# Editing a minibinder against an S4 domain protein

The target was an RNA-binding S4 domain-containing protein from Hyphomicrobiales.

Target sequence: MAASARAKRPTPIRLSPSSPRSSNSLKTPSSASALRDPLDSQRVDKWLWHARVVRTRSAATALAAAGYVRVNGTRVAAGQAVRRGDVVTVALDRSVRVMAVQDFSERRGDSTRARGLYRAVRA

Starting binder: SYKDYVRILERMKREADPSDKNARKLIKRIDRHIKKAERNRDDEDEKIQQGLAIELWNIFQLADRIKEEIRRRQQ

Structure prediction before any mutation:
């Protein structure tokens, strides 16, 4: 007889990043622009990871959940989309980075690419 | 850029409720910070710029607390 039904209630460790809310709410249907179009927005946690502000995506998610990430001065959740010209502020290890969103990348690139994703906002 | 930095602060001033005592104190703190940012405009000293950024962060947090207090009072 099969001896299945063990205590294996899998909790998916990682779900795919395709949450039902991909990038922004809907100016246009996202499916229509998925191919070949440059990104116009990106979740702030992914953007921070791509910009190499943090080493891992989960570190970015944790920072936002803990209230250390703001967009245009307002505290945001990790899934908040950012767009070009938004100002992202992050508090890290007794330092603060203030960055204007300049670009997005589909993949996390090297540090040269990462520096192209933002412009520092300074006095 | 410097203009982006000051624009953030000016918007926060406009959003503050001047009938609230704590919001008036926030406005005064923002005004002092704008003057400090102006005196240090384009200063390349990283310690100076970091001090300004830390104060900006503190101002953001204070603004949120004041907004939340006002909202709670108005329930």
């Amino acid at each position: 007889m099969a001896a299945s039904a063990r205590a294996k209630r899998p909790t998916p460790i990682r779900l795919s990043p395709s949450s039902p809310r991909s990038s922004n709410s809907l100016k246009t249907p996202s499916s229509a622009s998925a191919l070949r179009d440059p990104l116009d927005s990106q979740r702030v946690d992914k953007w921070l990871w791509h910009a190499r502000v943090v080493r891992t995506r989960s570190a970015a998610t944790a920072l936002a959940a803990a209230g250390y990430v703001r967009v245009n001065g307002t505290r945001v959740a990790a899934g908040q989309a950012v767009r070009r010209g938004d100002v992202v502020t992050v508090a890290l290890d007794r330092s603060v980075r203030v960055m204007a969103v300049q670009d997005f990348s589909e993949r996390r690139g090297d540090s040269t690419r990462a520096r192209g994703l933002y412009r520092a906002v300074r006095a | 850029s410097y203009k982006d930095y000051v624009r953030i602060l000016e918007r926060m001033k406009r959003e503050a409720d001047p009938s609230d005592k704590n919001a008036r104190k926030l406005i005064k703190r923002i005004d002092r910070h704008i003057k400090k940012a102006e005196r240090n405009r384009d200063d390349e000293d990283e310690k100076i710029q970091q001090g300004l950024a830390i104060e900006l962060w503190n101002i953001f947090q204070l603004a949120d607390r004041i907004k939340e207090e006002i909202r709670r009072r108005q329930q």

Nothing was measured at the bench: every structure and every change in binding described here was computed.

## Around the target's C-terminus and R70

Round 1 gave the binder D43→S, which was predicted to leave binding about the same. This loop aspartate only grazed target R122, and serine grazed R122 and A123, so the charge probably contributed little. The starting design remained the parent.

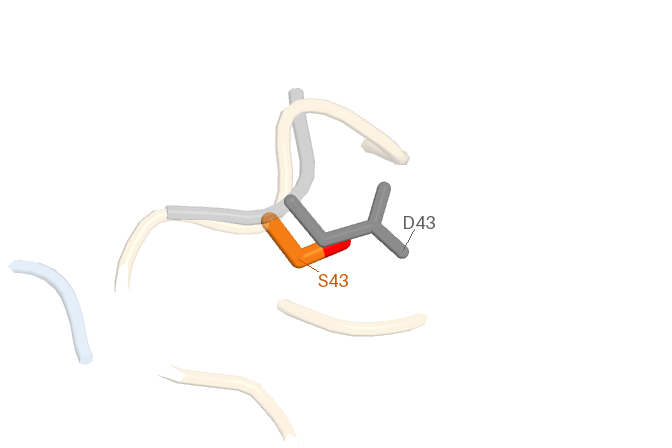
Binder edit D43→S, with the old side chain gray and the new one orange; target residues, blue in close-ups, are too distant to appear here. Here and below, any dashes link polar atoms that lie close in one sampled model; the text counts only contacts that most of the models share.

In round 2, the D42→F, D45→E and L52→I variant was modelled as a far weaker binder and dropped. In the parent, D42 made a backbone hydrogen bond with target A123, L52 brushed that residue, and D45 had no steady partner. The variant could not be placed reliably, leaving the cause unclear.

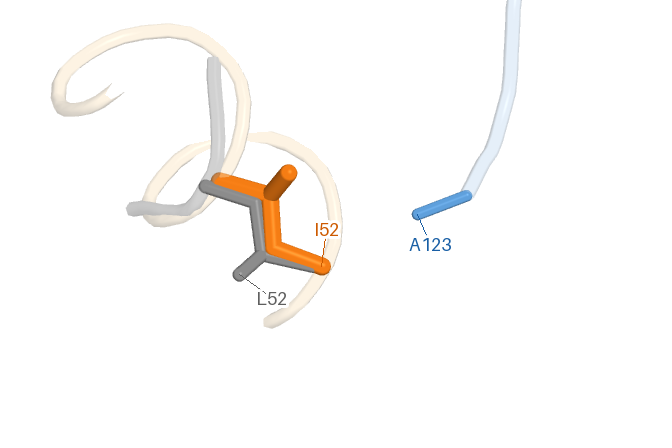
Binder edit L52→I beside target A123.

With F60→I in round 3, the binder was expected to bind about as tightly, and the parent stayed. On helix 3, phenylalanine lay against target R70, G73 and T89. Isoleucine reached only R70 and G73, suggesting that the ring was dispensable.

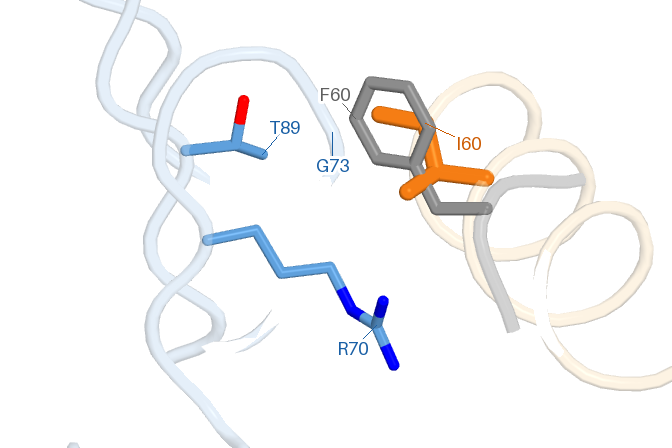
Binder edit F60→I with target R70, G73 and T89.

## The binder's helices and the target's strands

In round 4, H33→F was predicted to benefit binding, and the variant became the parent. Neither residue at this helix 2 position steadily touched the target, although binder I8 gained contact with target N72. The more hydrophobic ring may have settled the binder's own fold, an indirect effect that the contacts could not establish.

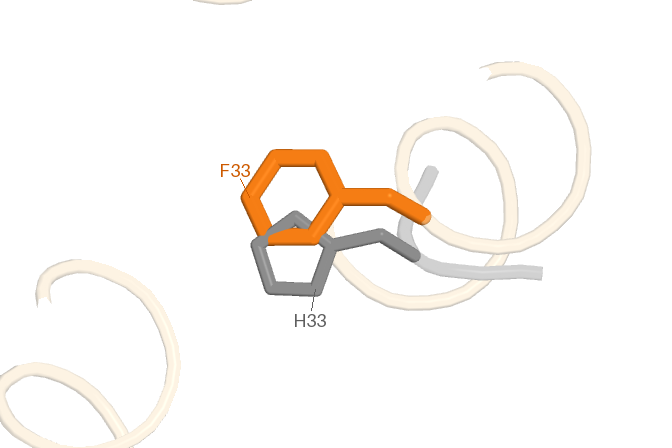
Binder edit H33→F, with no target residue near enough to draw.

Predicted binding fell sharply in round 5 with I8→S, Q49→I and A53→S. Binder S8 traded packing against target N72 and V87 for a hydrogen bond to the N72 backbone. I49 lacked the amide that had bonded to target A123, while S53 still met V96. Backbone bonds to target R122 and A123 also vanished, so both nonpolar and polar losses plausibly mattered. The edits were dropped.

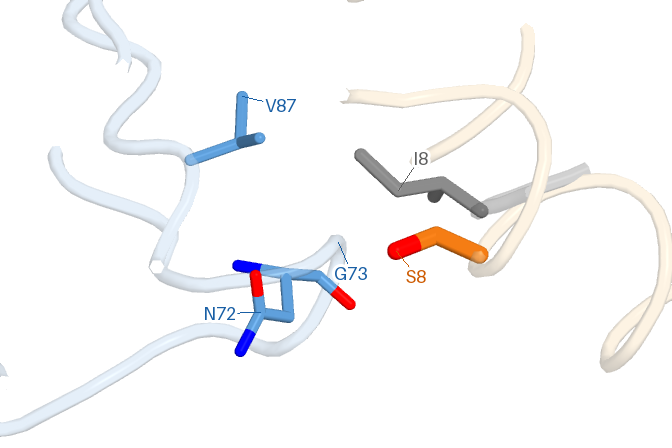
Binder edit I8→S with target N72, G73 and V87.

Given A37→I, R41→K and F60→N in round 6, the binder was expected to bind much as before, so the parent stood. I37 settled against target A123 as K41 drew away from it. N60 left target T89 but hydrogen-bonded to the G73 backbone. These gains may have offset the losses, which included binder D42's bond to A123.

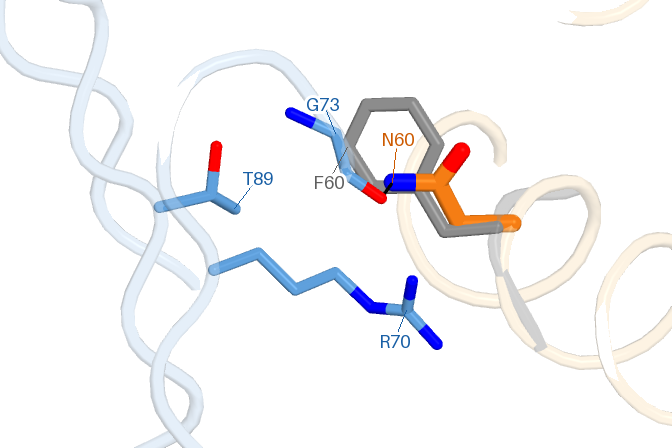
Binder edit F60→N with target R70, G73 and T89.

The round 7 variant, A53→R, I54→M and D64→Y, appeared far weaker when modelled and was discarded. R53 and M54 enlarged the contact along target S95, V96 and V98, but neutral Y64 could not replace the aspartate's salt bridges to target R70 and R75. Backbone bonds to the target's C-terminus also went. Either lost charge or added bulk could have been responsible.

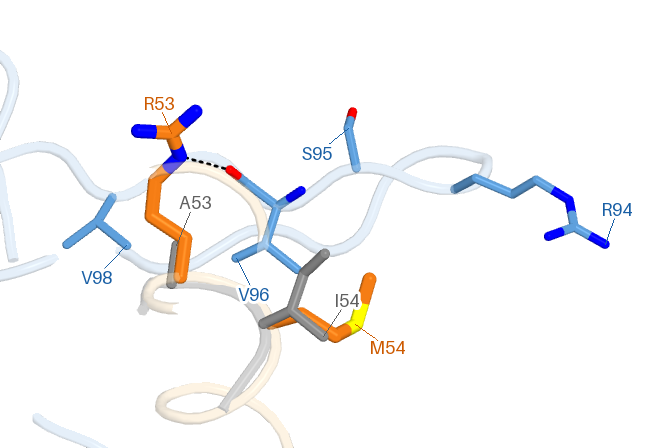
Binder edits A53→R and I54→M with target R94, S95, V96 and V98.

With F60→Q in round 8, predicted binding was about as tight, and the parent was retained. Glutamine gave up packing against target G73 and T89 but stayed on R70, which also hydrogen-bonded to its backbone. This site apparently accepted a polar side chain as readily as an aromatic one.

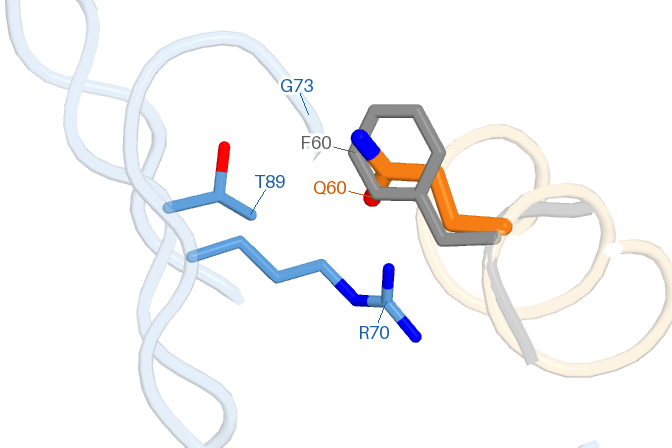
Binder edit F60→Q with target R70, G73 and T89, the old binder laid onto the new pose.

## Charged and polar residues of the interface

In round 9, D4→F, E44→I and I54→V were together predicted to be neutral and were not kept. F4 exchanged a salt bridge to target R119 and contact with V121 for packing against N72 and V87, perhaps an even trade. I44 remained marginal, and V54 preserved the nonpolar contact with target V96. Binder Y2 lost its backbone bond to target R122 but now leaned on V121 and R122.

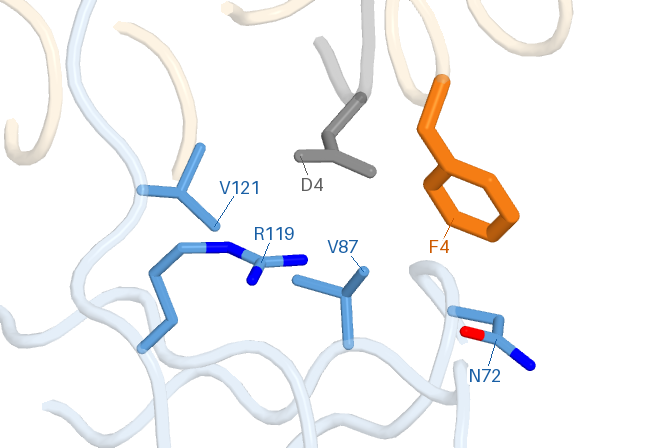
Binder edit D4→F with target N72, V87, R119 and V121.

Computed binding stayed put with R41→E in round 10, as did the parent. The loop arginine had rested on target A123, whereas glutamate found no steady partner. Neither that contact nor the positive charge seemed essential.

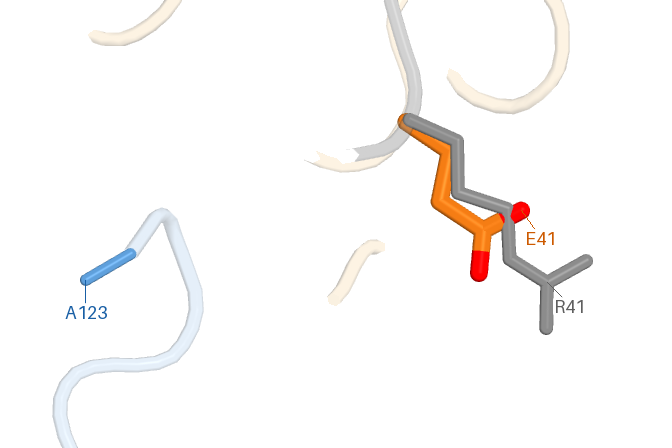
Binder edit R41→E beside target A123.

Given Q49→I, F60→L and D64→S in round 11, the binder was predicted to bind far worse, and the edits were dropped. No dependable pose emerged. In the parent, Q49 bonded to target A123 and D64 paired with R70 and R75. Since binder position 60 had tolerated other residues, removing those polar groups was the likelier cause.

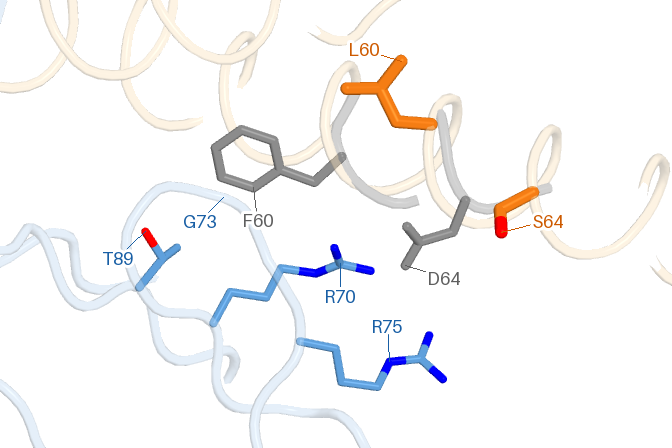
Binder edits F60→L and D64→S with target R70, G73, R75 and T89, the variant laid onto the parent's pose.

The round 12 variant, Y2→F, Q50→W and D64→S, was modelled as much weaker and set aside. Its position on the target was uncertain. The parent's Y2 and Q50 had hydrogen-bonded to the backbone of target R122 and V96, respectively. A bulky indole beside that V96 strand, or the missing acid opposite target R70, might explain the loss.

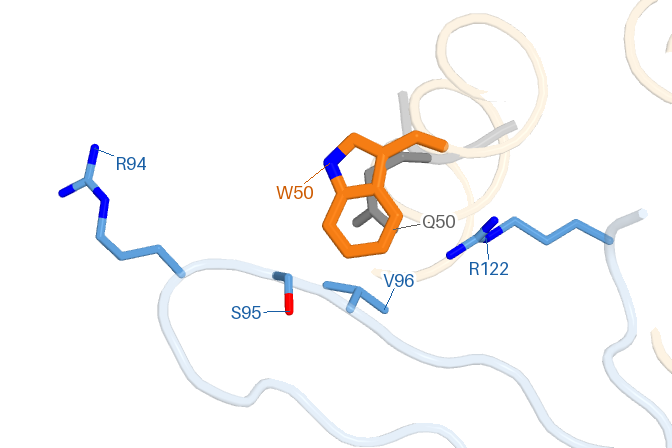
Binder edit Q50→W with target R94, S95, V96 and R122.

With D4→I, E46→Q and F60→W in round 13, the binder was expected to bind far less tightly, so the parent stayed. W60 kept the phenylalanine's contacts and added a bond to the target G73 backbone. However, I4 and Q46 lost the salt bridges to target R119 and R122, suggesting that the acids had helped hold this basic stretch.

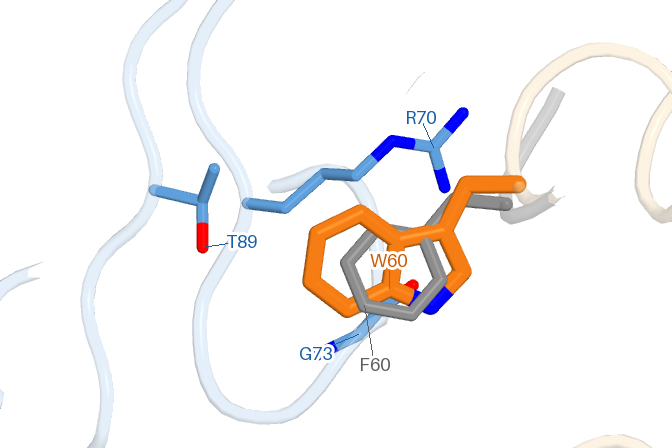
Binder edit F60→W with target R70, G73 and T89.

## The helix 3 face and the binder's N-terminus

In round 14, D4→I, I54→Y and W57→Y were predicted to be strongly detrimental and were not kept. I4 again lacked the bridge to target R119. Y54 and Y57 hydrogen-bonded to the backbone of target S95 and G67, respectively, but Y57 no longer reached V96 as the larger tryptophan had. Binder Y2 also lost its hold on the target's C-terminus. The new bonds apparently did not compensate.

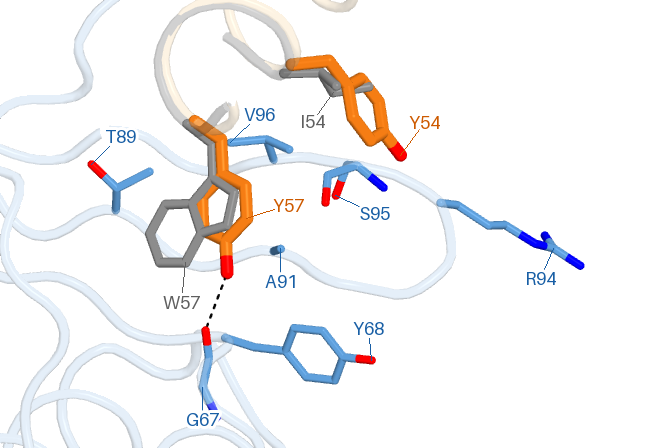
Binder edits W57→Y and I54→Y with target G67, Y68, T89, A91, S95 and V96, the old binder laid onto the new pose.

Predicted binding dropped steeply in round 15 with S1→Y, Y2→S and R11→T, which were discarded. Y1 remained peripheral, S2 lost the backbone bond to target R122, and the shorter T11 no longer reached N72. Binder D42 and E46 also lost their bonds to the target's C-terminus, hinting at a wider shift.

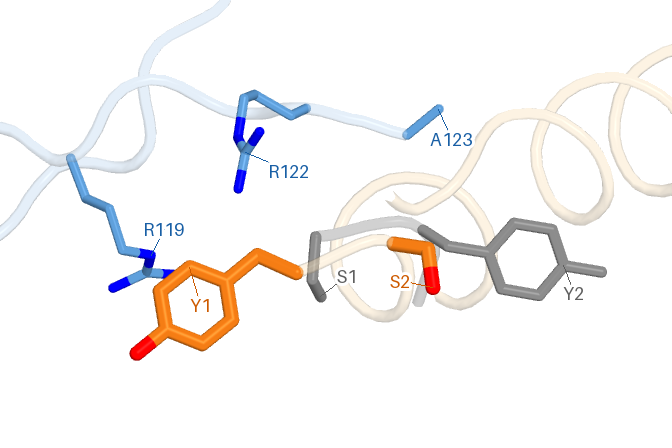
Binder edits S1→Y and Y2→S with target R119, R122 and A123.

Given D4→V, A37→E and L56→F in round 16, the binder was expected to bind worse, and the parent stood. V4 touched target V87 without bridging to R119, E37 gained a salt bridge to R122, and F56 met V98 as leucine had. Binder Y2, D42 and Q49 all lost hydrogen bonds to the target's terminal backbone, which may have outweighed the new charge pair.

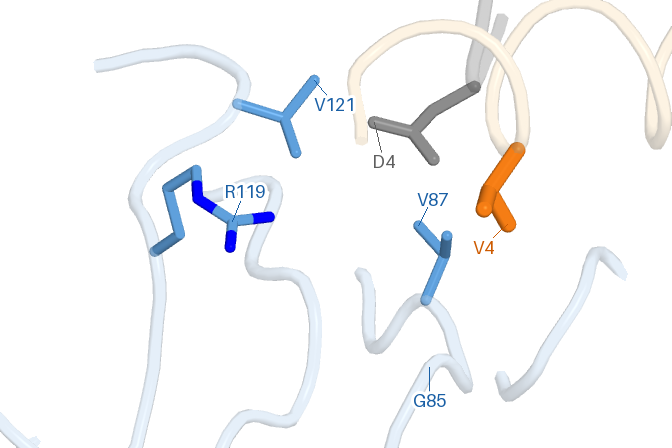
Binder edit D4→V with target G85, V87, R119 and V121.

The round 17 variant, R41→E, L56→F and F60→Q, was modelled as a stronger binder and became the parent. E41 stayed on target A123, F56 on V98, and Q60 on R70 and G73 but not T89. Binder Y5 exchanged target A123 for V98. R41→E and F60→Q had each been neutral alone, so fuller burial of V98 by aromatic rings was a plausible explanation. However, L56→F was never tried alone, and the gain may have needed the combination.

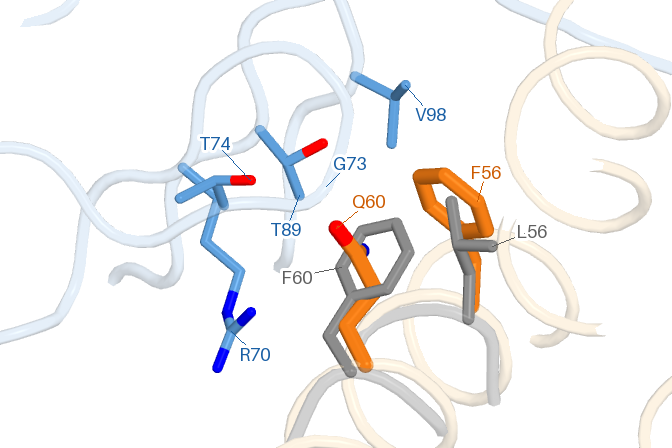
Binder edits F60→Q and L56→F with target R70, G73, T74, T89 and V98.

With S1→V, E46→W and Q49→D in round 18, the binder was expected to bind less tightly, and the edits were dropped. V1 gained packing along target V121 to A123, but W46 lost the salt bridge to R122 and D49 the hydrogen bond to A123. Extra nonpolar contact seemed a poor substitute for those polar pairings.

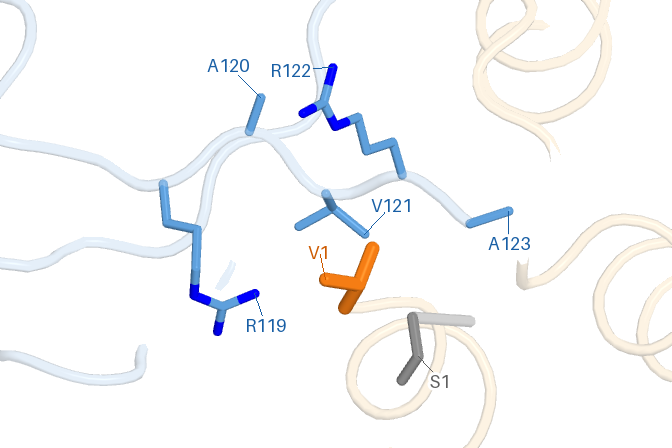
Binder edit S1→V with target R119 through A123.

In round 19, N40→Y was predicted to be neutral and was not kept. Both side chains merely skimmed target A123 from helix 2, so the ring apparently found little to cover.

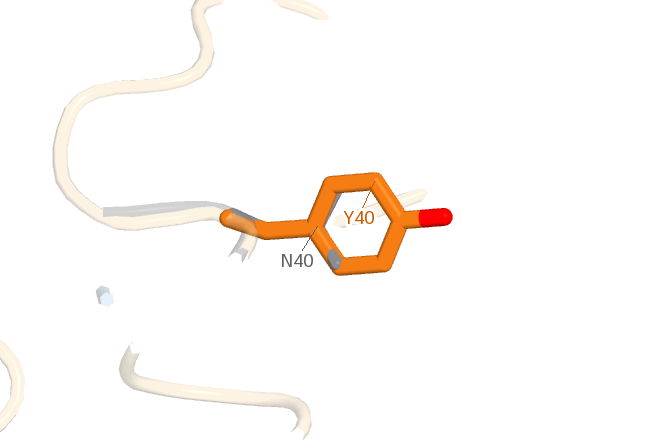
Binder edit N40→Y, with no target residue near enough to draw.

## The whole interface

The best design came from round 17 and carried H33→F, R41→E, L56→F and F60→Q. It was predicted to bind better than the start, with a confidently modelled interface.

Final binder: SYKDYVRILERMKREADPSDKNARKLIKRIDRFIKKAERNEDDEDEKIQQGLAIEFWNIQQLADRIKEEIRRRQQ

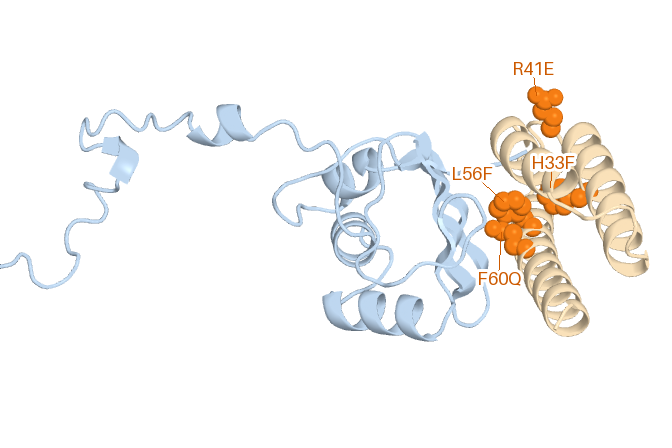
The final complex, with the target pale blue, the binder pale orange, and the side chains from H33→F, R41→E, L56→F and F60→Q as orange spheres.

The predictions favored a binder that covered the target's strands with nonpolar side chains and held the flanks with polar ones. Binder W57 spanned target Y68, R70, T89, A91 and V96. A small A53 and an aliphatic I54 met target V96, aromatic Y5 and F56 covered V98, and I8 lay on V87. Away from the interface, phenylalanine at binder position 33 was the only edit predicted to help on its own.

On the flanks, the predictions favored acids at binder positions 46 and 64, facing target R122 and R70, and glutamines at 49 and 50, bonding to the backbone of target A123 and V96. The backbones of binder Y2 and D42 also held the target's C-terminus. Binder position 60 tolerated isoleucine, asparagine or glutamine, positions 40, 41 and 43 accepted the changes tried, and D4's salt bridge was expendable in one combination.

The predictions argued against replacing binder E46, Q49 or D64, and against gaining new contacts while loosening the hold on the target's C-terminus. Every variant that changed one of those residues was predicted to bind worse, although each carried other edits, so their individual importance remained an inference.